# An antibody Fv against a bacterial virulence factor domain

The starting design is an antibody Fv that sits across helices and strands of a bacterial virulence factor domain-containing protein. Its heavy chain (HC) reaches both, while its light chain (LC) rests mainly on one short helix.

Target sequence: MAKLISIYWRDIPSQVIAKKGRTSAKVQLSERFQVAIDKAAMRAGKQGSAEYLDDWRRSYSDCGDNLDKAASEAAEKYELEYSDDRLTLLAKAKGLDPEKENHPEIEKSNGD

Starting design: VH: QVQLQQSGSEMARPGASVKLPCKASGDFFISGLMHWVKQRHGHGPEWIGNIGKYTSYANYAEKFKNKVTLTVDRSSRTVYMHLSRLTSEDSAVYYCTRTEPLIGLYYWGQGTSLTVSS VL: DILMTQTPLSLPVSLGDQASISCRSSQNPPESSKHNYLEWYLQRPGQSPKLLIYKVSNRASGVPDRFSGSGSGTDFTLKISRVEAEDLGIYYCFQPQSYTDTFGGGTKLEIK

Co-folded model of the target and the binder:
């Protein structure tokens, strides 16, 4: 079964990857997500290389076998789910969504 | 995915300044640190510093703090390395490189060869 | 700044040999880091460095399983189980840290 992989910095999504075996389709979320991540990292005092790398994580779910469609639809869902205001609040909160219990700082490490 | 475009060759006189570009091509300018690396002919690479592309916050190796300034132009998707008070010791290949989340310095430019001639 | 010391400086091999390269850091990574960060790069003549190993032991995409990394604290090793012609070049270790990152001096893997 194909997997949808969402790449987050703390609680802010950055990109989605639909993967099955050796094939994959990747969609990068728009610039406003990338801006929010960098601002969150700066506010969290995680501007150094090692500290910045620490808080990247993967989130997995199942998806259909049309990898391009799966990635595109997931990305569109994230674009709708995260308004500009929500991203601004997340950046001010250092990338931590107060409604979530599993913050990146306590997440297990991920391999490639 | 992401390609980092650097100029191929740059020439400068001793005492001058130069501004080396690193442009992300296509739609792939993502969050992460952009790094610069110096490599003199016949020598190993030296880490110069990095910059947050959307914050312009930069870190520098001690050796380069008074030589280099890193800047970002978001509208052109270009990171610049400014080198000042050039000497022959600044003649080198300069690489820009970007982290891939969860990984490391996966994306590298082809390098800019800077020649400082007396 | 941190010093990264590689040994040996030159490693002549025959094709099919096992090769082992060491890297030592002058300081432990920052305690605020959640992961042990150590990377290995191969640079062939006229090319930019290519990432082989990240987070001590994880192979980057497309890197053959004959490459393995290990180590902890300040001492790290890259092993190549069966050297092939495409493996020739100069190997560098690299360590992301809080505010400075550092390359090792290099190890040249060459055919005797």
């Amino acid at each position: 079964m194909a997997k949808l992989i969402s790449i987050y910095w703390r609680d802010i999504p950055s990109q989605v990857i639909a993967k099955k075996g050796r094939t994959s389709a990747k969609v990068q979320l728009s610039e406003r997500f990338q801006v929010a991540i960098d601002k969150a990292a700066m506010r969290a005092g995680k501007q150094g290389s090692a500290e910045y790398l620490d808080d990247w994580r993967r989130s997995y779910s199942d998806c259909g076998d049309n990898l391009d469609k799966a990635a595109s639809e997931a990305a569109e869902k994230y674009e709708l789910e995260y308004s500009d205001d929500r991203l601004t609040l997340l950046a001010k909160a250092k990338g931590l969504d107060p409604e979530k219990e599993n913050h990146p700082e306590i997440e297990k490490s991920n391999g490639d | 995915q992401v390609q980092l475009q650097q100029s191929g060759s740059e020439m400068a006189r001793p005492g001058a300044s130069v501004k080396l570009p690193c442009k992300a091509s296509g739609d792939f300018f993502i969050s992460g640190l952009m790094h610069w690396v110096k490599q003199r002919h016949g020598h190993g690479p030296e880490w110069i510093g990095n910059i947050g592309k959307y914050t312009s916050y930069a870190n520098y190796a001690e050796k380069f703090k008074n030589k280099v300034t890193l800047t970002v132009d978001r509208s052109s998707r270009t990171v610049y390395m400014h080198l000042s008070r050039l000497t022959s010791e600044d003649s080198a290949v300069y690489y820009c490189t970007r982290t891939e989340p969860l990984i490391g310095l996966y994306y590298w430019g082809q390098g800019t060869s800077l020649t400082v001639s007396s | 700044d941190i010093l990264m010391t590689q040994t040996p400086l030159s490693l002549p091999v025959s094709l099919g040999d096992q090769a082992s390269i060491s890297c030592r850091s002058s300081q432990n990574p920052p305690e605020s880091s959640k992961h042990n960060y150590l990377e290995w790069y191969l640079q062939r003549p006229g090319q930019s460095p290519k990432l082989l190993i990240y987070k001590v032991s994880n192979r980057a995409s497309g890197v053959p399983d004959r490459f393995s990394g290990s180590g902890s604290g300040t001492d790290f090793t890259l092993k190549i189980s069966r050297v092939e012609a495409e493996d020739l070049g100069i190997y560098y270790c690299f360590q992301p840290q809080s505010y400075t990152d550092t390359f090792g001096g290099g190890t040249k893997l060459e055919i005797k």

All structures and outcomes here are computed predictions, not measurements. Binder residues carry HC or LC and are numbered sequentially along each chain; unprefixed residues belong to the target. Each variant is built on and compared with the reference, the best design so far.

## Heavy-chain loops and the light-chain framework

HC Tyr54, in CDR-H2, lies along the target's Glu31, Gln34, Val35 and Asp38. Is it true that HC Tyr54Thr would impair recognition?

Not true; predicted recognition stays steady, and the reference stands. Threonine still touches Val35 and hydrogen-bonds to Asp38, while HC Phe29 picks up Glu31 and Gln34, perhaps compensating for the missing ring.

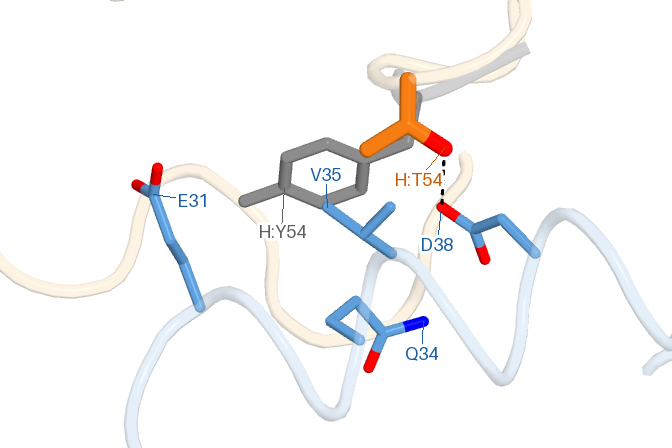
HC Tyr54Thr beside Glu31, Gln34, Val35 and Asp38, with the old side chain gray, the new one orange and target residues blue. Throughout, dashed lines are the polar contacts of just the one model drawn; some don't hold up in repeat predictions, and the text doesn't count them.

LC Tyr54 is a framework residue with no lasting target contact. Could you say whether LC Tyr54Lys is likely to hurt the interaction?

Yes, it is predicted to hurt, and is dropped. Lysine makes no lasting contact either. Elsewhere, LC Lys55 gains a salt bridge to Asp54, but HC Glu100 loses its bridge to Lys26 and HC Leu102 leaves Ile7. The effect seems indirect, perhaps through support of the loops.

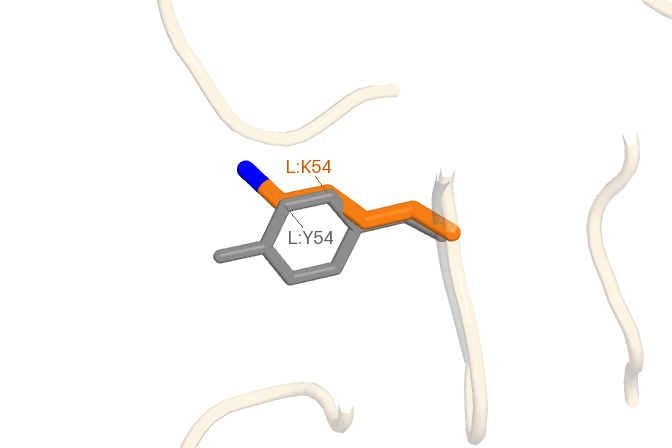
LC Tyr54Lys, with the old binder laid onto the new pose and no target residue near enough to draw.

HC Leu102, in CDR-H3, rests against the strand residues Ile7, Trp56, Arg57 and Arg58. LC Ser98, in CDR-L3, hydrogen-bonds to Glu51. Would HC Leu102Thr, LC Ser98Ala and the framework mutation LC Tyr54Ile together tighten or loosen the grip?

Loosen it, by prediction, so none is kept. Threonine touches Trp56 and bonds to Arg58 but gives up Ile7 and Arg57. Alanine loses the Glu51 bond, and isoleucine has no lasting contact. Any of these mutations could be responsible.

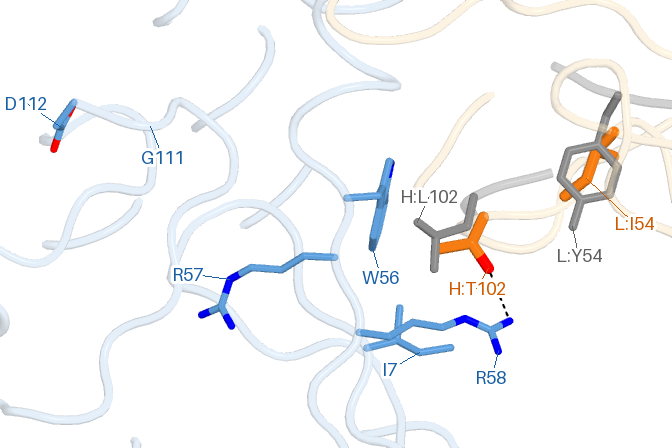
HC Leu102Thr and LC Tyr54Ile, shown with Ile7, Trp56, Arg57 and Arg58.

## Light-chain loops around the target's Ala50

LC Ser33, in CDR-L1, only grazes Ala50 and Asp54. True or false: LC Ser33Leu would impair recognition?

False; predicted recognition improves, and this variant becomes the reference. Leucine settles against Ala50, Glu51 and Asp54, probably covering helix surface that serine is too short to reach. The gain comes despite a lost salt bridge between HC Arg74 and Glu31.

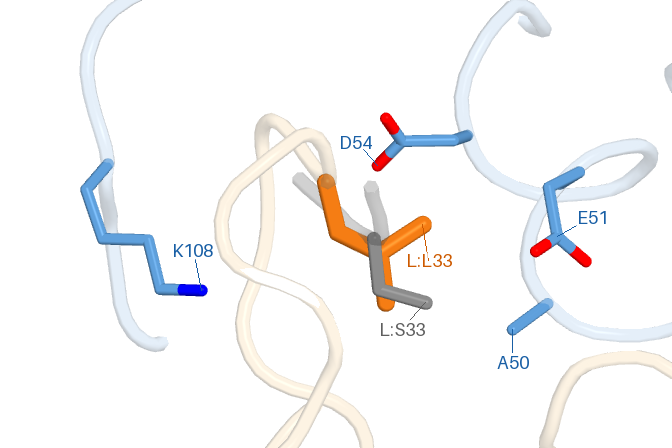
LC Ser33Leu beside Ala50, Glu51, Asp54 and Lys108.

LC Gln97, in CDR-L3, shares a backbone hydrogen bond with Ala50. Is LC Gln97Phe likely to hurt the interaction?

No, it is predicted to help, and it joins the reference. Phenylalanine lies against Ala50, whose backbone now pairs with LC Pro96. A nonpolar side chain plausibly suits alanine's exposed methyl group better than an amide does.

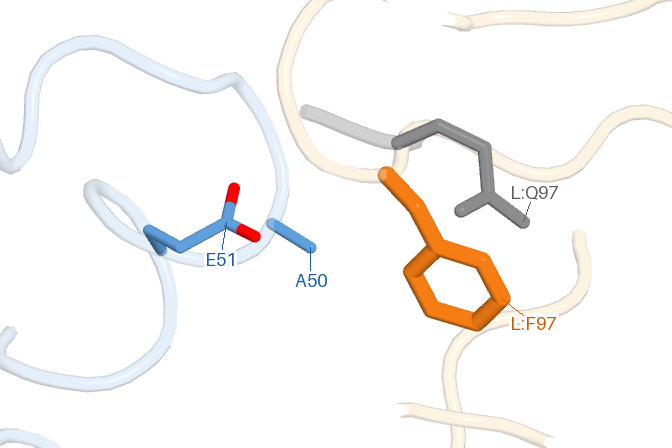
LC Gln97Phe beside Ala50 and Glu51.

## The strand patch and neighboring polar contacts

HC Ile30, in CDR-H1, touches Gln34; HC Thr55, in CDR-H2, touches Asp38, Lys39 and Met42; and HC Leu102 covers the strand patch around Trp56. Would HC Ile30Thr, HC Thr55Val and HC Leu102Phe tighten or loosen the grip?

The modelled grip loosens, and the set is discarded. Threonine trades Gln34 for a hydrogen bond to Gln28, while valine and phenylalanine keep their predecessors' partners. HC Asn50 and LC Tyr99 lose contacts in the Gln47–Gly48 loop, but no single mutation can be blamed.

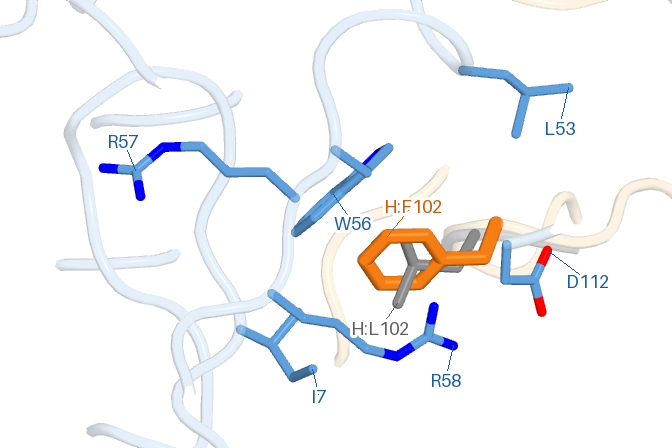
HC Leu102Phe among Ile7, Leu53, Trp56, Arg57 and Arg58.

HC Leu102 still contacts Ile7, Trp56, Arg57 and Arg58. Is it true that HC Leu102Asp alone would impair recognition?

True, predicted recognition suffers, so leucine stays. Aspartate keeps Trp56 and forms a salt bridge with Arg58, but loses Ile7 and Arg57. Despite its arginines, this patch seems to reward well-fitted nonpolar packing over charge pairing.

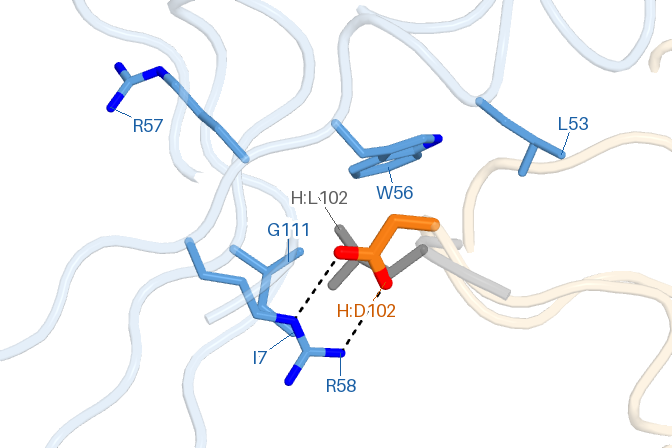
HC Leu102Asp among Ile7, Leu53, Trp56, Arg57 and Arg58.

LC Ser98 bonds to Glu51 through both backbone and side chain. Would you expect LC Ser98Asn to hurt the interaction?

No, the computed interaction stays about the same, and serine is retained. Asparagine keeps only the backbone bond, suggesting that the side-chain bond adds little.

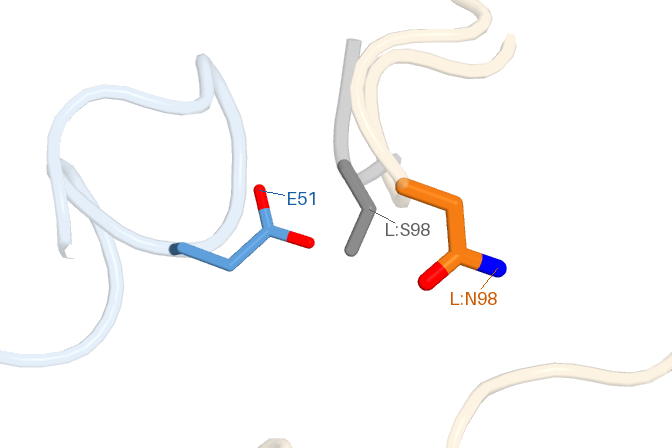
LC Ser98Asn beside Glu51.

LC Tyr37, in CDR-L1, lies against Ala50, Leu53 and Asp54, and hydrogen-bonds to Asp54's side chain and backbone. Would LC Tyr37Thr tighten or loosen the grip?

It is predicted to loosen it, so tyrosine stays. Threonine touches only Ala50. It also carries a hydroxyl, but apparently lacks the reach to bond with Asp54 or cover Leu53.

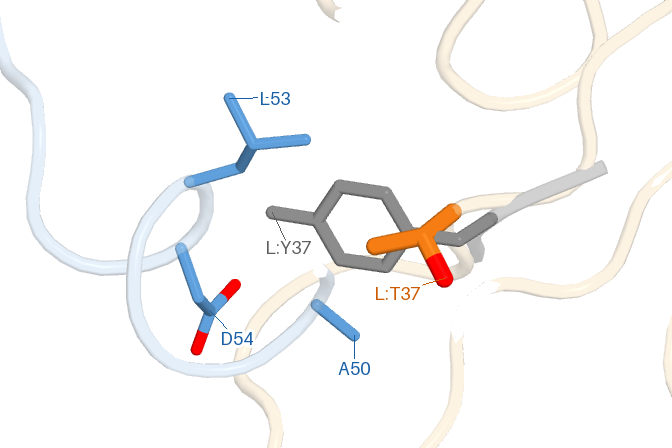
LC Tyr37Thr beside Ala50, Leu53 and Asp54.

## CDR-H2 and the surrounding loops

HC Gly52, in CDR-H2, merely brushes Asp38 and Gln47, and HC Thr55 touches Asp38, Lys39 and Met42. LC Lys34, in CDR-L1, packs and bonds with Asp54 and forms a salt bridge to Asp55. True or false: HC Gly52Met, HC Thr55Val and LC Lys34Arg together would impair recognition?

False; predicted recognition improves, and all three enter the reference. Methionine reaches Asp38, Ala41, Gln47 and Tyr52. Valine keeps threonine's partners, and arginine preserves lysine's polar contacts. Filling the space beside glycine is a plausible explanation, but the pose also shifts and no mutation is tested alone. HC Thr55Val has also appeared in a poorer variant, so its own contribution is unclear.

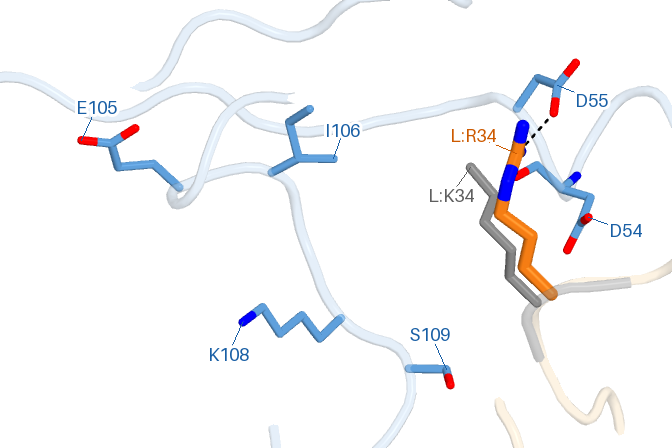
LC Lys34Arg with Asp54, Asp55, Glu105, Ile106, Lys108 and Ser109.

In CDR-H2, HC Asn50 hydrogen-bonds to Ser49 and HC Tyr57 rests on Met42 and Gln47. LC Tyr54 now grazes Arg58. Are HC Asn50Gln, HC Tyr57Phe and LC Tyr54Phe likely to hurt the interaction?

No, the prediction hardly moves, and the reference stands. Glutamine loses the Ser49 bond, HC Phe57 keeps tyrosine's partners, and LC Phe54 has no lasting contact. Neither tyrosine hydroxyl appears essential, though effects could cancel within the set.

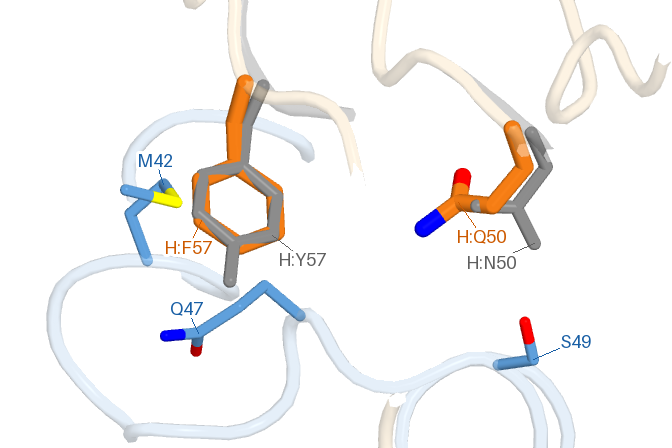
HC Tyr57Phe and HC Asn50Gln beside Met42, Gln47 and Ser49.

In the current pose, LC Phe97 makes backbone hydrogen bonds with Ser49 and Ala50. Would LC Phe97Leu tighten or loosen the grip?

Neither, according to the prediction, and phenylalanine stays. Leucine preserves those bonds. Since phenylalanine outperforms glutamine and leucine matches it, nonpolar character may matter more here than an aromatic ring.

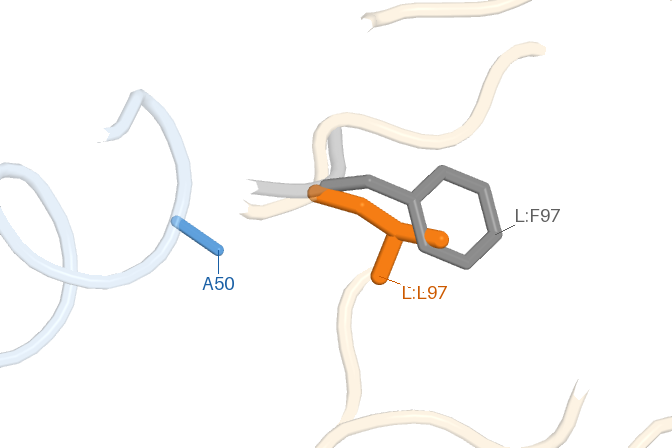
LC Phe97Leu beside Ala50.

HC Met52 nestles among Asp38, Ala41, Gln47 and Tyr52. Is it true that HC Met52Lys would impair recognition?

Not true; predicted recognition holds steady, and methionine remains. Lysine still lies against Tyr52 and hydrogen-bonds to the backbones of Lys46 and Gln47. A long, flexible side chain seems to fit, with polar bonds able to replace some packing.

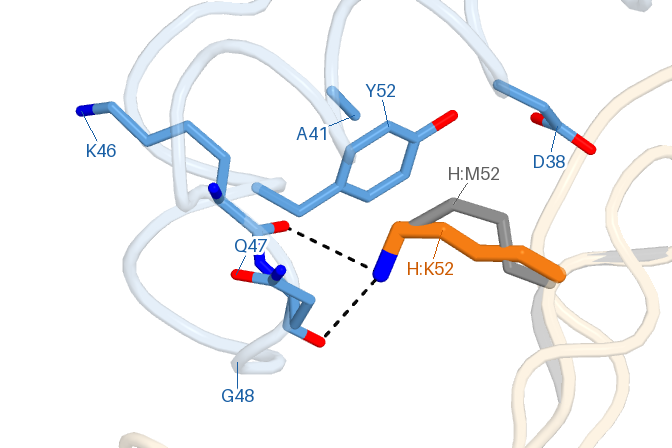
HC Met52Lys among Asp38, Ala41, Lys46, Gln47, Gly48 and Tyr52.

HC Ser31, in CDR-H1, hydrogen-bonds to Gln15 and Gln28. Could you say whether HC Ser31Gly is likely to hurt the interaction?

The modelled interaction is about the same, so the reference is unchanged. Glycine only skims Gln28 and Gln34, and HC Asp27 also leaves Gln28. The serine's bonds may be worth little because water can satisfy the same groups.

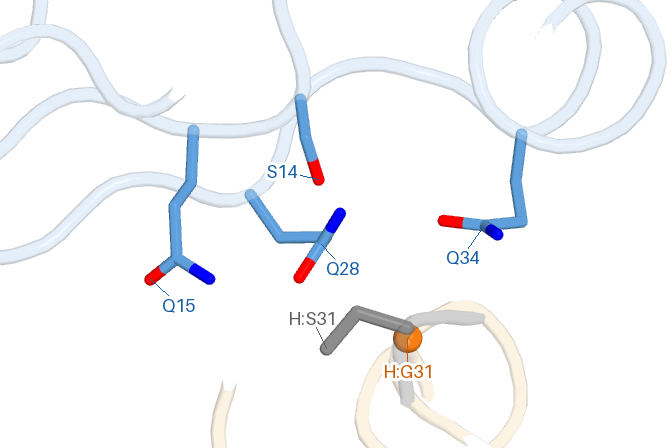
HC Ser31Gly near Ser14, Gln15, Gln28 and Gln34.

## The assembled interface

The best design carries HC Gly52Met, HC Thr55Val, LC Ser33Leu, LC Lys34Arg and LC Gln97Phe. It is predicted to be far better than the start, with a confidently modelled interface.

Final design: VH: QVQLQQSGSEMARPGASVKLPCKASGDFFISGLMHWVKQRHGHGPEWIGNIMKYVSYANYAEKFKNKVTLTVDRSSRTVYMHLSRLTSEDSAVYYCTRTEPLIGLYYWGQGTSLTVSS VL: DILMTQTPLSLPVSLGDQASISCRSSQNPPESLRHNYLEWYLQRPGQSPKLLIYKVSNRASGVPDRFSGSGSGTDFTLKISRVEAEDLGIYYCFQPFSYTDTFGGGTKLEIK

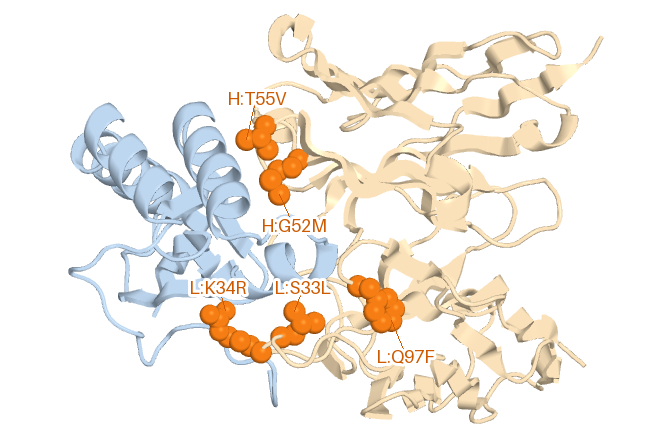
The whole final complex, with the target pale blue, the binder pale orange and side chains that differ from the start as orange spheres.

## What this target wants

On the helix from Ser49 to Asp55, the predictions favor nonpolar cover near Ala50: leucine at LC 33, and phenylalanine or leucine at LC 97. They also favor tyrosine at LC 37, which covers Leu53 and bonds to Asp54. Lysine or arginine at LC 34 pairs with Asp55.

On the patch around Ile7 and Trp56, leucine at HC 102 is preferred, as every variant replacing it fares worse. Beside Tyr52 and Gln47, methionine or lysine fits at HC 52, although its benefit over glycine is not isolated. HC 31, HC 54 and LC 98 tolerate the substitutions tried.

The predictions argue against shortening LC Tyr37, trading packing at HC 102 for a salt bridge, or placing lysine at LC 54, where an aromatic ring looks safest despite scarcely meeting the target.